User: A tryptophan on a helix of bacterial ClpS, the adaptor of the ATP-dependent Clp protease, marks the site I am examining with a nanobody.

The target sequence is: MSTQTQEVLELEVVETLEKNIVVFNDEVNTFDHVIDTFVSILKHSEHQAEQCAWIIHTKGKCKVKNGTYEDLEPLCTAILDSGINAEIQ

The starting nanobody is: QVQLVESGGSLVQPGGSLRLSCAASGRTLSDYIVGWFRQAPGKEREFVAAILVRGGFTNYADSAKGRFTLSRDNTKNTVYLQMNSLKPDDTAVYYCAAEKPSLYVPKPESYDYWGQGTQVTVSS

Predicted starting complex, target first:
Amino acid sequence: MSTQTQEVLELEVVETLEKNIVVFNDEVNTFDHVIDTFVSILKHSEHQAEQCAWIIHTKGKCKVKNGTYEDLEPLCTAILDSGINAEIQ
Amino acid sequence: QVQLVESGGSLVQPGGSLRLSCAASGRTLSDYIVGWFRQAPGKEREFVAAILVRGGFTNYADSAKGRFTLSRDNTKNTVYLQMNSLKPDDTAVYYCAAEKPSLYVPKPESYDYWGQGTQVTVSS
């Protein structure tokens, strides 16, 4: 059994099981709106949501939720409907 | 209606330390991002460091990382900039500023309130 075969299988499992919602910075949204959105839609604690908002502010983007595409799609859509730039990666 | 007053600037030798204070009146800083900026003669004002006061999260410019540390004392409505291992290149007027948190990339233009500045001079 080669090391390359094992690594390929592990990557495939991660790709099929784990996707991420990534949220991007913008010039419109306040921290309060973003925090409230992450708490209500993603079930973040206020502290977790505040940390994510800070990362978006300082680094331009943040991974805010992991899961399968099926679990993430309705959440990402709700975030987009709230006026926040997001995508599943 | 936030008034910001910096203090702690002085003349120090290279390798020395200073602690700058940014005290606020009017409103609590806990709802703000507080940033430190500096401007040396003949140069543009540059970002040094910022703190999201409520959560305590910090961000530092490359020139400040490892040497400068932000902290806060909410009971005194004050943010501190501890500056260690000072170099002649750190000579500047240091300004504190406050802005409401937003998803904007940090820029001097986003800060609504500014102090008058405190002079830091690093010279032998």

How do they meet?

Advisor: All structures and outcomes here are computational predictions, judged at the interface, and none is measured. Numbering runs sequentially along each chain, with no antibody scheme.

That tryptophan, target Trp54, contacts binder Ile33 in CDR1 and Leu52, Phe57 and Asn59 in CDR2. Binder Arg54 forms a salt bridge with target Glu50. In CDR3, binder Leu103 sits in a pocket formed by target Asn25, Asp26, Asn29, Phe31, Val34 and Ile56.

User: Is there any binding benefit from Ala50→Ser + Leu52→Ala in the nanobody?

Advisor: None. The pair is a predicted liability, so the parent sequence stays. Binder position 50 only grazes target Trp54 either way. Ala52 keeps Trp54 but no longer reaches target Phe31 or Glu50, and binder Leu103 also loses Phe31. Lost packing is a plausible cause, though neither substitution is isolated.

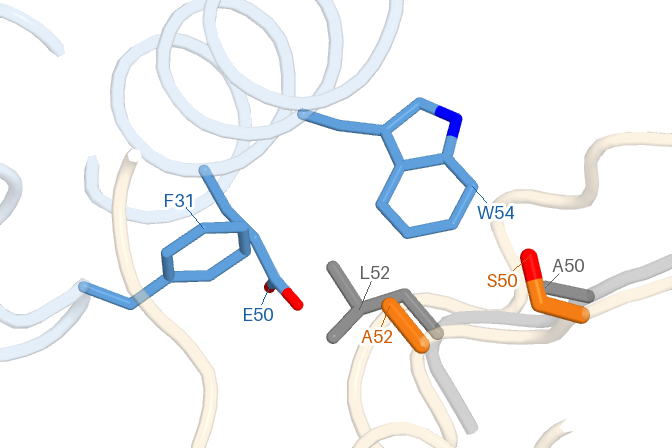
Ala50→Ser + Leu52→Ala beside target Phe31, Glu50 and Trp54, with old side chains gray, new ones orange and target residues blue. In every panel, a dashed line is a polar contact in that particular model; a bond that most other predictions lack is treated as absent in the text.

User: Rate Phe57→Tyr: helps, hurts, or neutral?

Advisor: Neutral, by prediction. The CDR2 ring still lies against target His47, Glu50, Gln51 and Trp54, and tyrosine adds a hydrogen bond to His47. That bond may merely replace one to water. Phenylalanine stays.

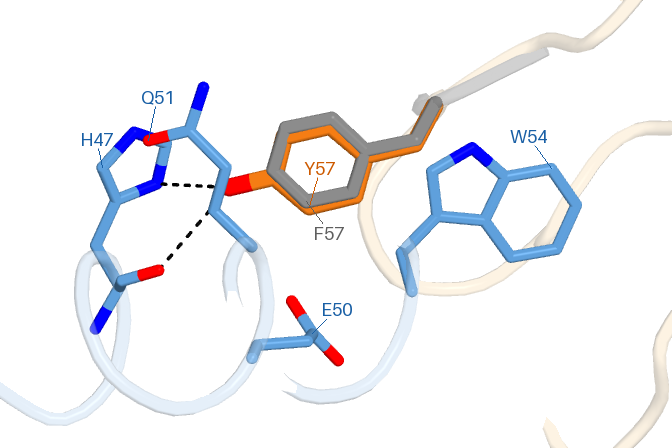
Phe57→Tyr with target His47, Glu50, Gln51 and Trp54.

User: Is the Phe57→Arg mutant better, worse, or the same as the parent sequence?

Advisor: About the same in predicted binding, and it is not adopted. Arginine retains packing with target Glu50, Gln51 and Trp54, adds a salt bridge to Glu50, and trades packing on His47 for a hydrogen bond to its backbone. The polar gains may just offset losing the ring.

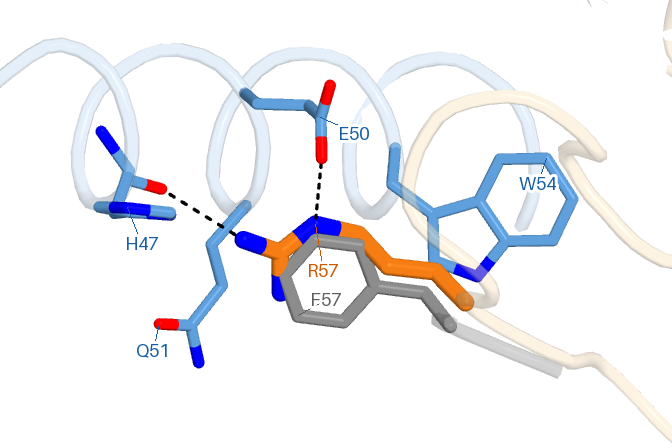
Phe57→Arg with target His47, Glu50, Gln51 and Trp54.

User: Would Leu52→Val + Leu103→Tyr be a step backward?

Advisor: Yes, predicted binding worsens greatly, and both leucines stay. In the parent sequence, each touches target Phe31. The mutant cannot be placed reliably, so its contacts are unknown. Tyrosine may crowd the pocket while valine shortens CDR2's reach, but their effects are not separated here.

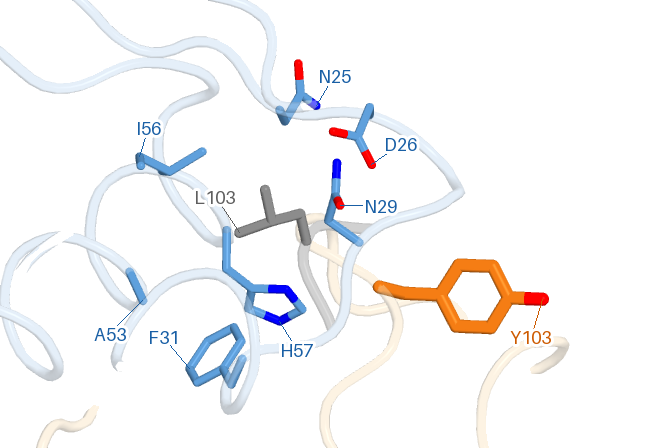
Leu103→Tyr laid onto the parent sequence's pose, near target Asn25, Asp26, Asn29, Phe31 and Ile56.

User: How does Pro106→Asp alter the way the binder recognises the target?

Advisor: Predicted recognition improves, and this mutant becomes the parent sequence. The CDR3 proline simply rests against target His57. Aspartate keeps that contact and adds a hydrogen bond to it, which proline's side chain cannot make and which probably explains the gain.

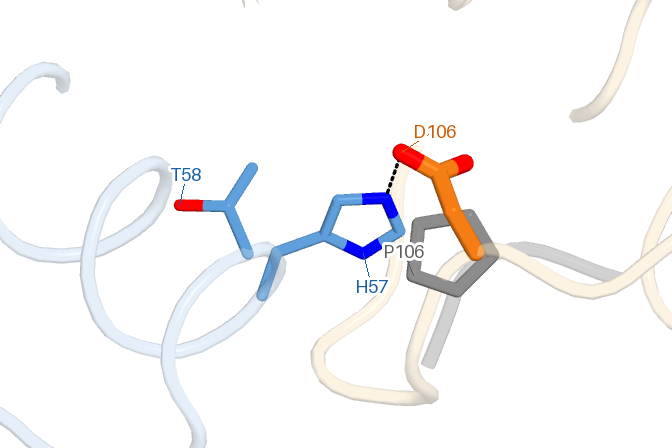
Pro106→Asp with target His57 and Thr58.

User: How would you characterise the impact of Ala50→Phe on the bound state?

Advisor: The modelled bound state is severely destabilised, so alanine stays. It sits in CDR2, just brushing target Trp54, and with phenylalanine no dependable arrangement emerges. There is probably no room for a ring: a light contact need not mean an empty cavity.

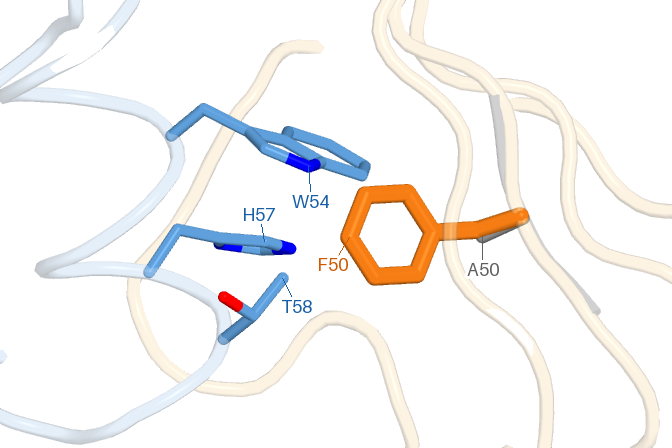
Ala50→Phe laid onto the parent sequence's pose, with target Trp54, His57 and Thr58.

User: Does Leu52→Arg bring any binding benefit?

Advisor: None. It is a major predicted liability and is dropped. Leucine lies against target Phe31, Glu50 and Trp54, whereas the mutant has no trustworthy placement. Despite the nearby glutamate, burying a long, charged side chain beside aromatic rings is likely costly.

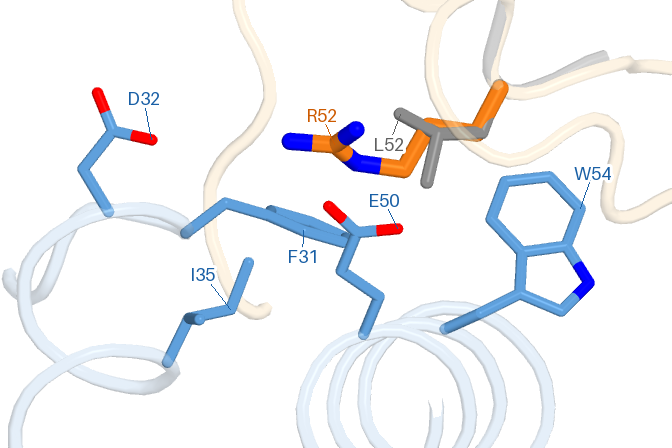
Leu52→Arg with target Phe31, Asp32, Ile35, Glu50 and Trp54.

User: Does Asp106→Glu help, hurt, or make no difference?

Advisor: It makes little predicted difference, and aspartate stays. Both acids touch target His57 and hydrogen-bond to it, suggesting that the carboxylate matters more than its exact reach.

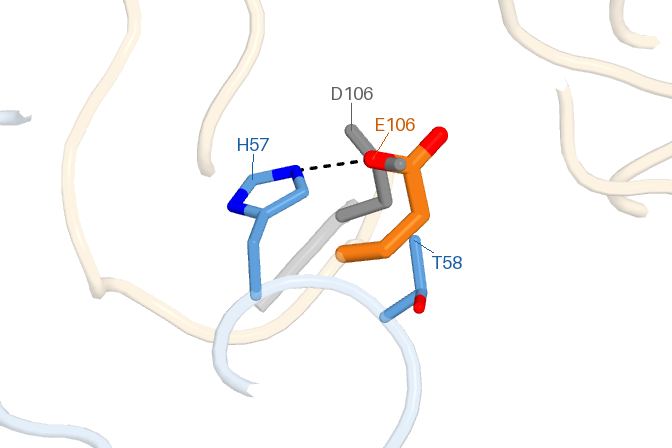
Asp106→Glu with target His57 and Thr58.

User: Is Leu103→Ile better than the parent sequence, worse, or the same?

Advisor: Worse, as predicted, so leucine remains. Isoleucine touches the same pocket residues and keeps the backbone hydrogen bond with target Asn29, so the contacts do not explain the loss. Branching closer to the backbone may fit less comfortably.

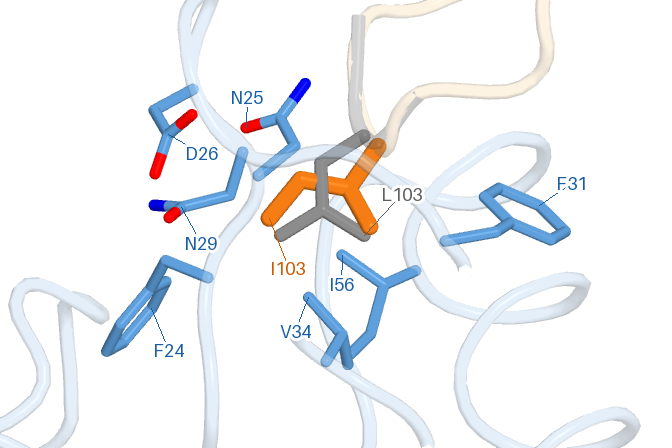
Leu103→Ile with target Phe24, Asn25, Asp26, Asn29, Phe31, Val34 and Ile56.

User: Would Phe57→Leu + Leu103→Arg set this binder back?

Advisor: Yes, expected binding falls sharply, and the pair is discarded. The old residues pack against the target's Trp54 helix and its pocket, respectively, but the mutant yields no credible complex. Arginine may be too long and polar for the pocket, though losing the CDR2 ring could contribute.

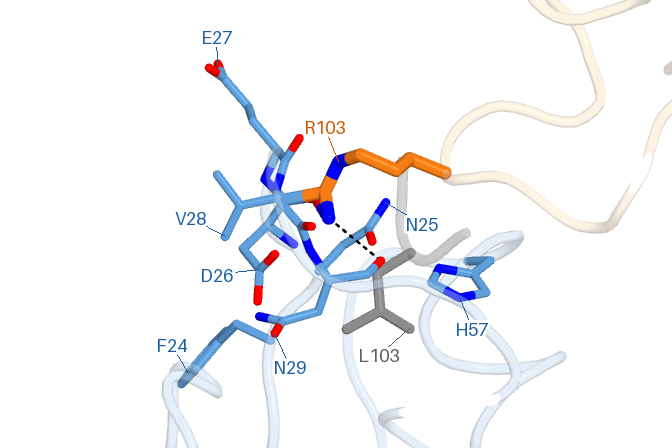
Leu103→Arg with target Phe24, Asn25, Asp26, Glu27, Asn29 and His57.

User: What does Leu103→Val do to recognition?

Advisor: Predicted recognition worsens greatly, so leucine is retained. Valine keeps the backbone bond with target Asn29 but loses Phe31 and Val34, and binder Tyr104 loses its backbone bond with target Asp26. Valine appears too short to reach the pocket's hydrophobic wall.

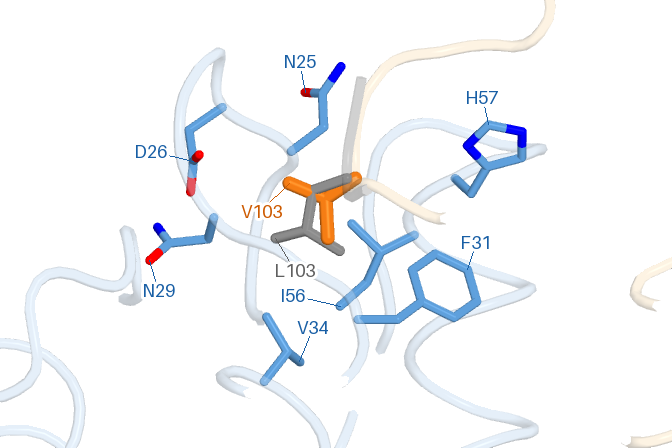
Leu103→Val with target Asn25, Asp26, Asn29, Phe31, Val34 and Ile56.

User: How does Lys100→Val + Tyr104→Gln affect the bound state?

Advisor: The computed bound state is stabilised, and both CDR3 substitutions enter the parent sequence. Position 100 has no persistent target contact before or after. Gln104, like tyrosine, leans on target Glu27 and bonds through its backbone to target Asp26 and His57. These unchanged contacts leave the gain unexplained, and neither substitution can be credited alone.

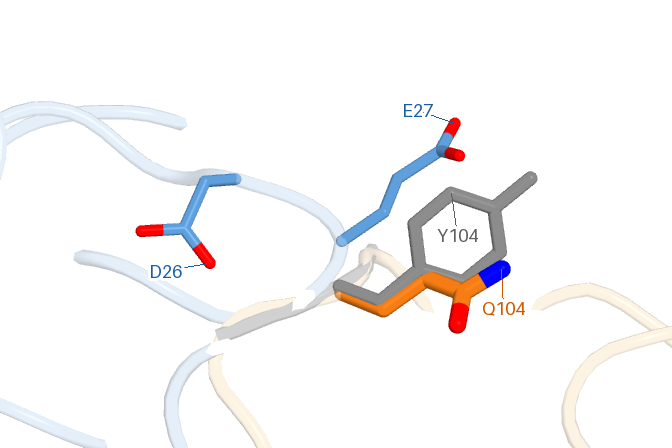
Tyr104→Gln with target Asp26 and Glu27.

User: Any binding benefit from Val105→Lys?

Advisor: Yes, a predicted benefit, and it is carried forward. The CDR3 valine skims target Asn25 and His57, and lysine adds only a faint touch on Gly60. That hardly explains the result, although longer-range attraction to this acidic target might.

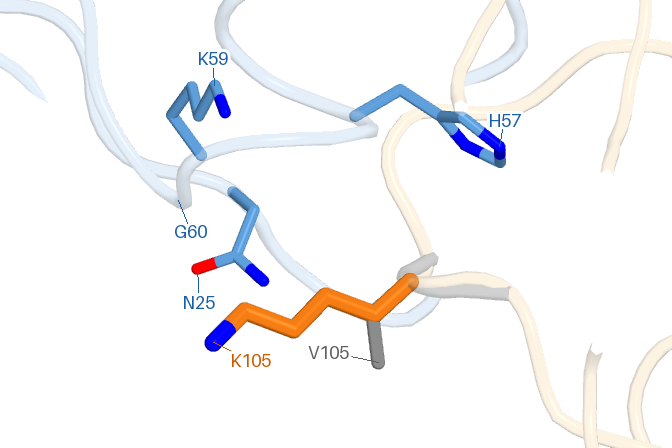
Val105→Lys with target Asn25, His57, Lys59 and Gly60.

User: Rate Leu52→Asn + Phe57→His: helps, hurts, or neutral?

Advisor: It hurts predicted binding, and neither is kept. Binder Asn52 holds on to target Trp54 but loses Phe31 and Glu50. The new histidine keeps target Glu50, Gln51 and Trp54 but loses His47. Together, these more polar side chains seem to cover the surface less well.

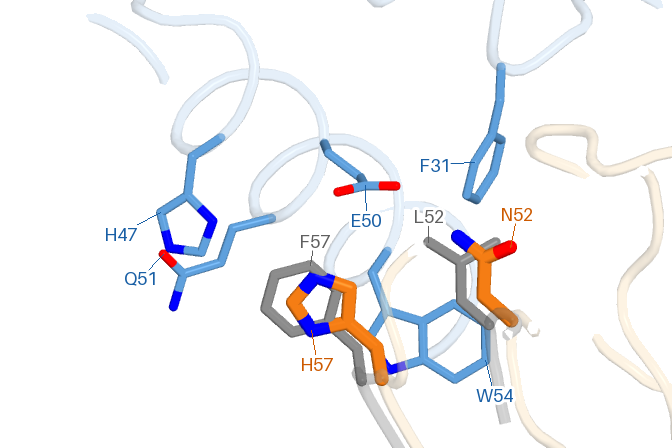
Leu52→Asn + Phe57→His with target Phe31, His47, Glu50, Gln51 and Trp54.

User: Is Leu52→Met + Glu99→Ile better, worse, or the same for binding?

Advisor: Far worse in the prediction, so the parent sequence stands. Met52 keeps target Phe31 and Trp54 but loses Glu50, while Ile99 in CDR3 gives up glutamate's marginal contact with target His57. Such small changes do not account for so large a drop, and either substitution could be responsible.

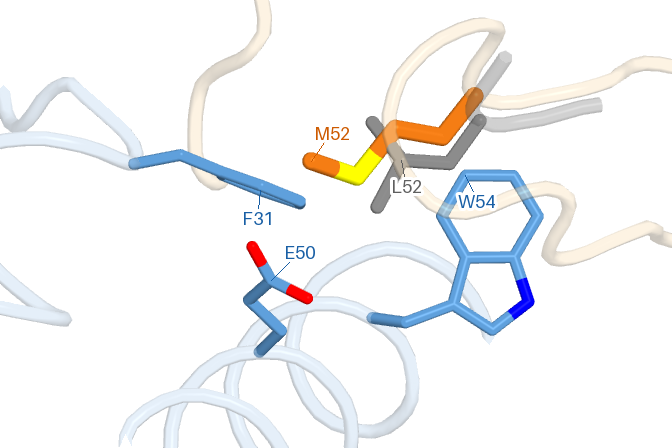
Leu52→Met with target Phe31, Glu50 and Trp54.

User: Would Leu103→Tyr on its own be a step backward?

Advisor: Yes, modelled binding worsens greatly, and leucine stays. Tyrosine occupies the pocket and keeps the backbone bond with target Asn29, but its packing shifts from Asn29 to Asp26. Binder Pro101 also loses its backbone bond with target Phe31, suggesting that the bulky ring displaces the loop.

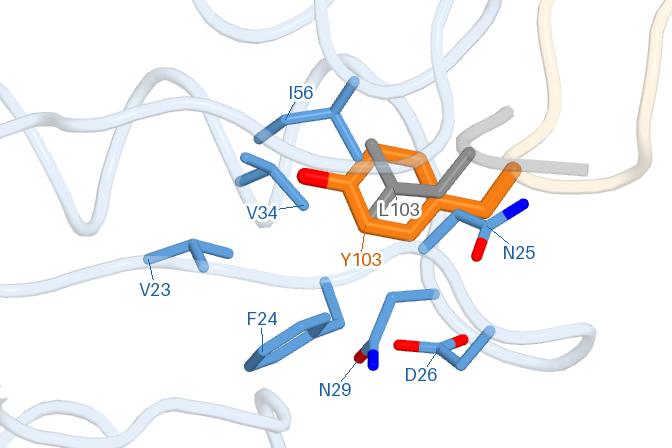
Leu103→Tyr with target Phe24, Asn25, Asp26, Asn29, Val34 and Ile56.

User: How does Gly55→Leu + Glu99→Arg alter recognition?

Advisor: Predicted recognition improves, and both join the parent sequence. In CDR2, Leu55 packs against target Glu50, which glycine scarcely reaches. Arg99, like glutamate, only grazes target His57. Binder Gln104 gains a hydrogen bond to target Glu27, while binder Leu52, Phe57 and Asp106 lose packing with target Glu50, His47 and His57, respectively. The new contacts or the added positive charge may outweigh those losses, but neither substitution is tested alone.

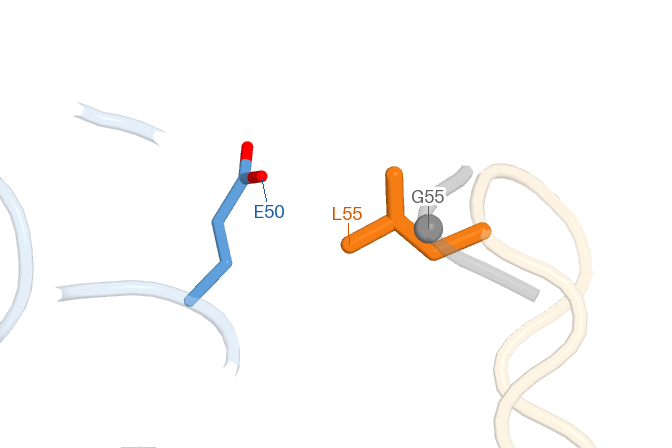
Gly55→Leu with target Glu50.

User: What is the impact of Ile33→Leu on the bound state?

Advisor: Its predicted stability is essentially unaltered, so isoleucine stays. Both CDR1 side chains rest against target Trp54 and His57. Binder Thr58 loses its backbone hydrogen bond to target Trp54, apparently at little net cost.

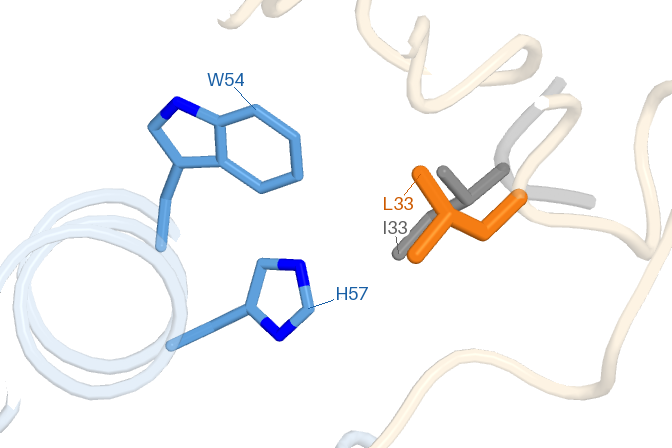
Ile33→Leu with target Trp54 and His57.

User: Is there any benefit from Leu103→Tyr in the current parent sequence?

Advisor: None. It is again a severe predicted liability and is not kept. Leucine has its pocket packing and backbone bond with target Asn29, whereas this mutant cannot be positioned with confidence. The substitutions elsewhere apparently do not make room for the ring.

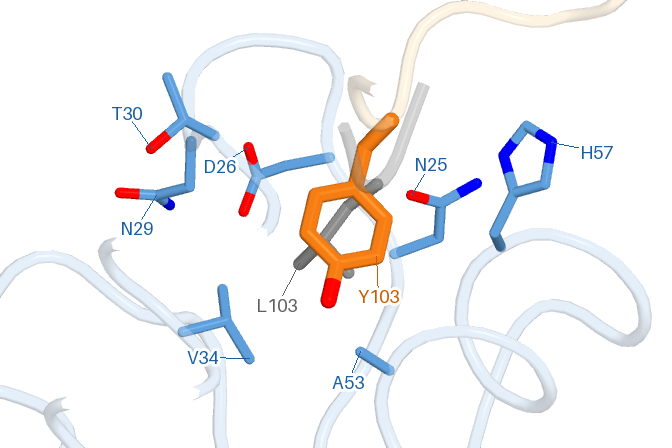
Leu103→Tyr with target Asn25, Asp26, Asn29, Thr30, Val34, Ala53 and His57.

User: Which design is best overall?

Advisor: It carries Gly55→Leu + Glu99→Arg + Lys100→Val + Tyr104→Gln + Val105→Lys + Pro106→Asp. Its predicted binding is far better than the starting nanobody's, and its interface is modelled with confidence.

Its sequence is: QVQLVESGGSLVQPGGSLRLSCAASGRTLSDYIVGWFRQAPGKEREFVAAILVRLGFTNYADSAKGRFTLSRDNTKNTVYLQMNSLKPDDTAVYYCAARVPSLQKDKPESYDYWGQGTQVTVSS

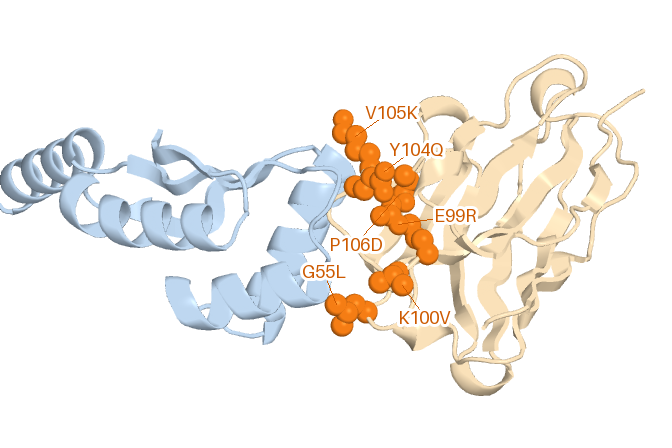
The whole final complex, with the target pale blue, the binder pale orange and side chains that differ from the start as orange spheres.

User: What does this target want from a binder?

Advisor: The predictions favor leucine at binder position 103, reaching target Phe31, Val34 and Ile56, within a CDR3 whose backbone bonds to target Asp26, Asn29, Phe31 and His57. Even isoleucine is worse there, and valine and tyrosine are far worse.

Around target Trp54, they favor a small residue at binder position 50 and leucine at 52. Every mutant replacing that leucine fares worse, although only arginine is tested alone. Binder position 57 is more permissive, accepting phenylalanine, tyrosine or arginine, and 33 takes isoleucine or leucine.

They also favor an acid at binder position 106 to hydrogen-bond with target His57, and lysine at 105. Binder Val100 with Gln104, and Leu55 with Arg99, are supported only as pairs. In the final model, binder Arg54 and Lys107 form salt bridges with target Glu50 and Glu27, respectively.

Positive charge is not welcome everywhere, however. The predictions argue against arginine at binder position 52, as well as a bulky ring at 50 or a reshaped side chain at 103.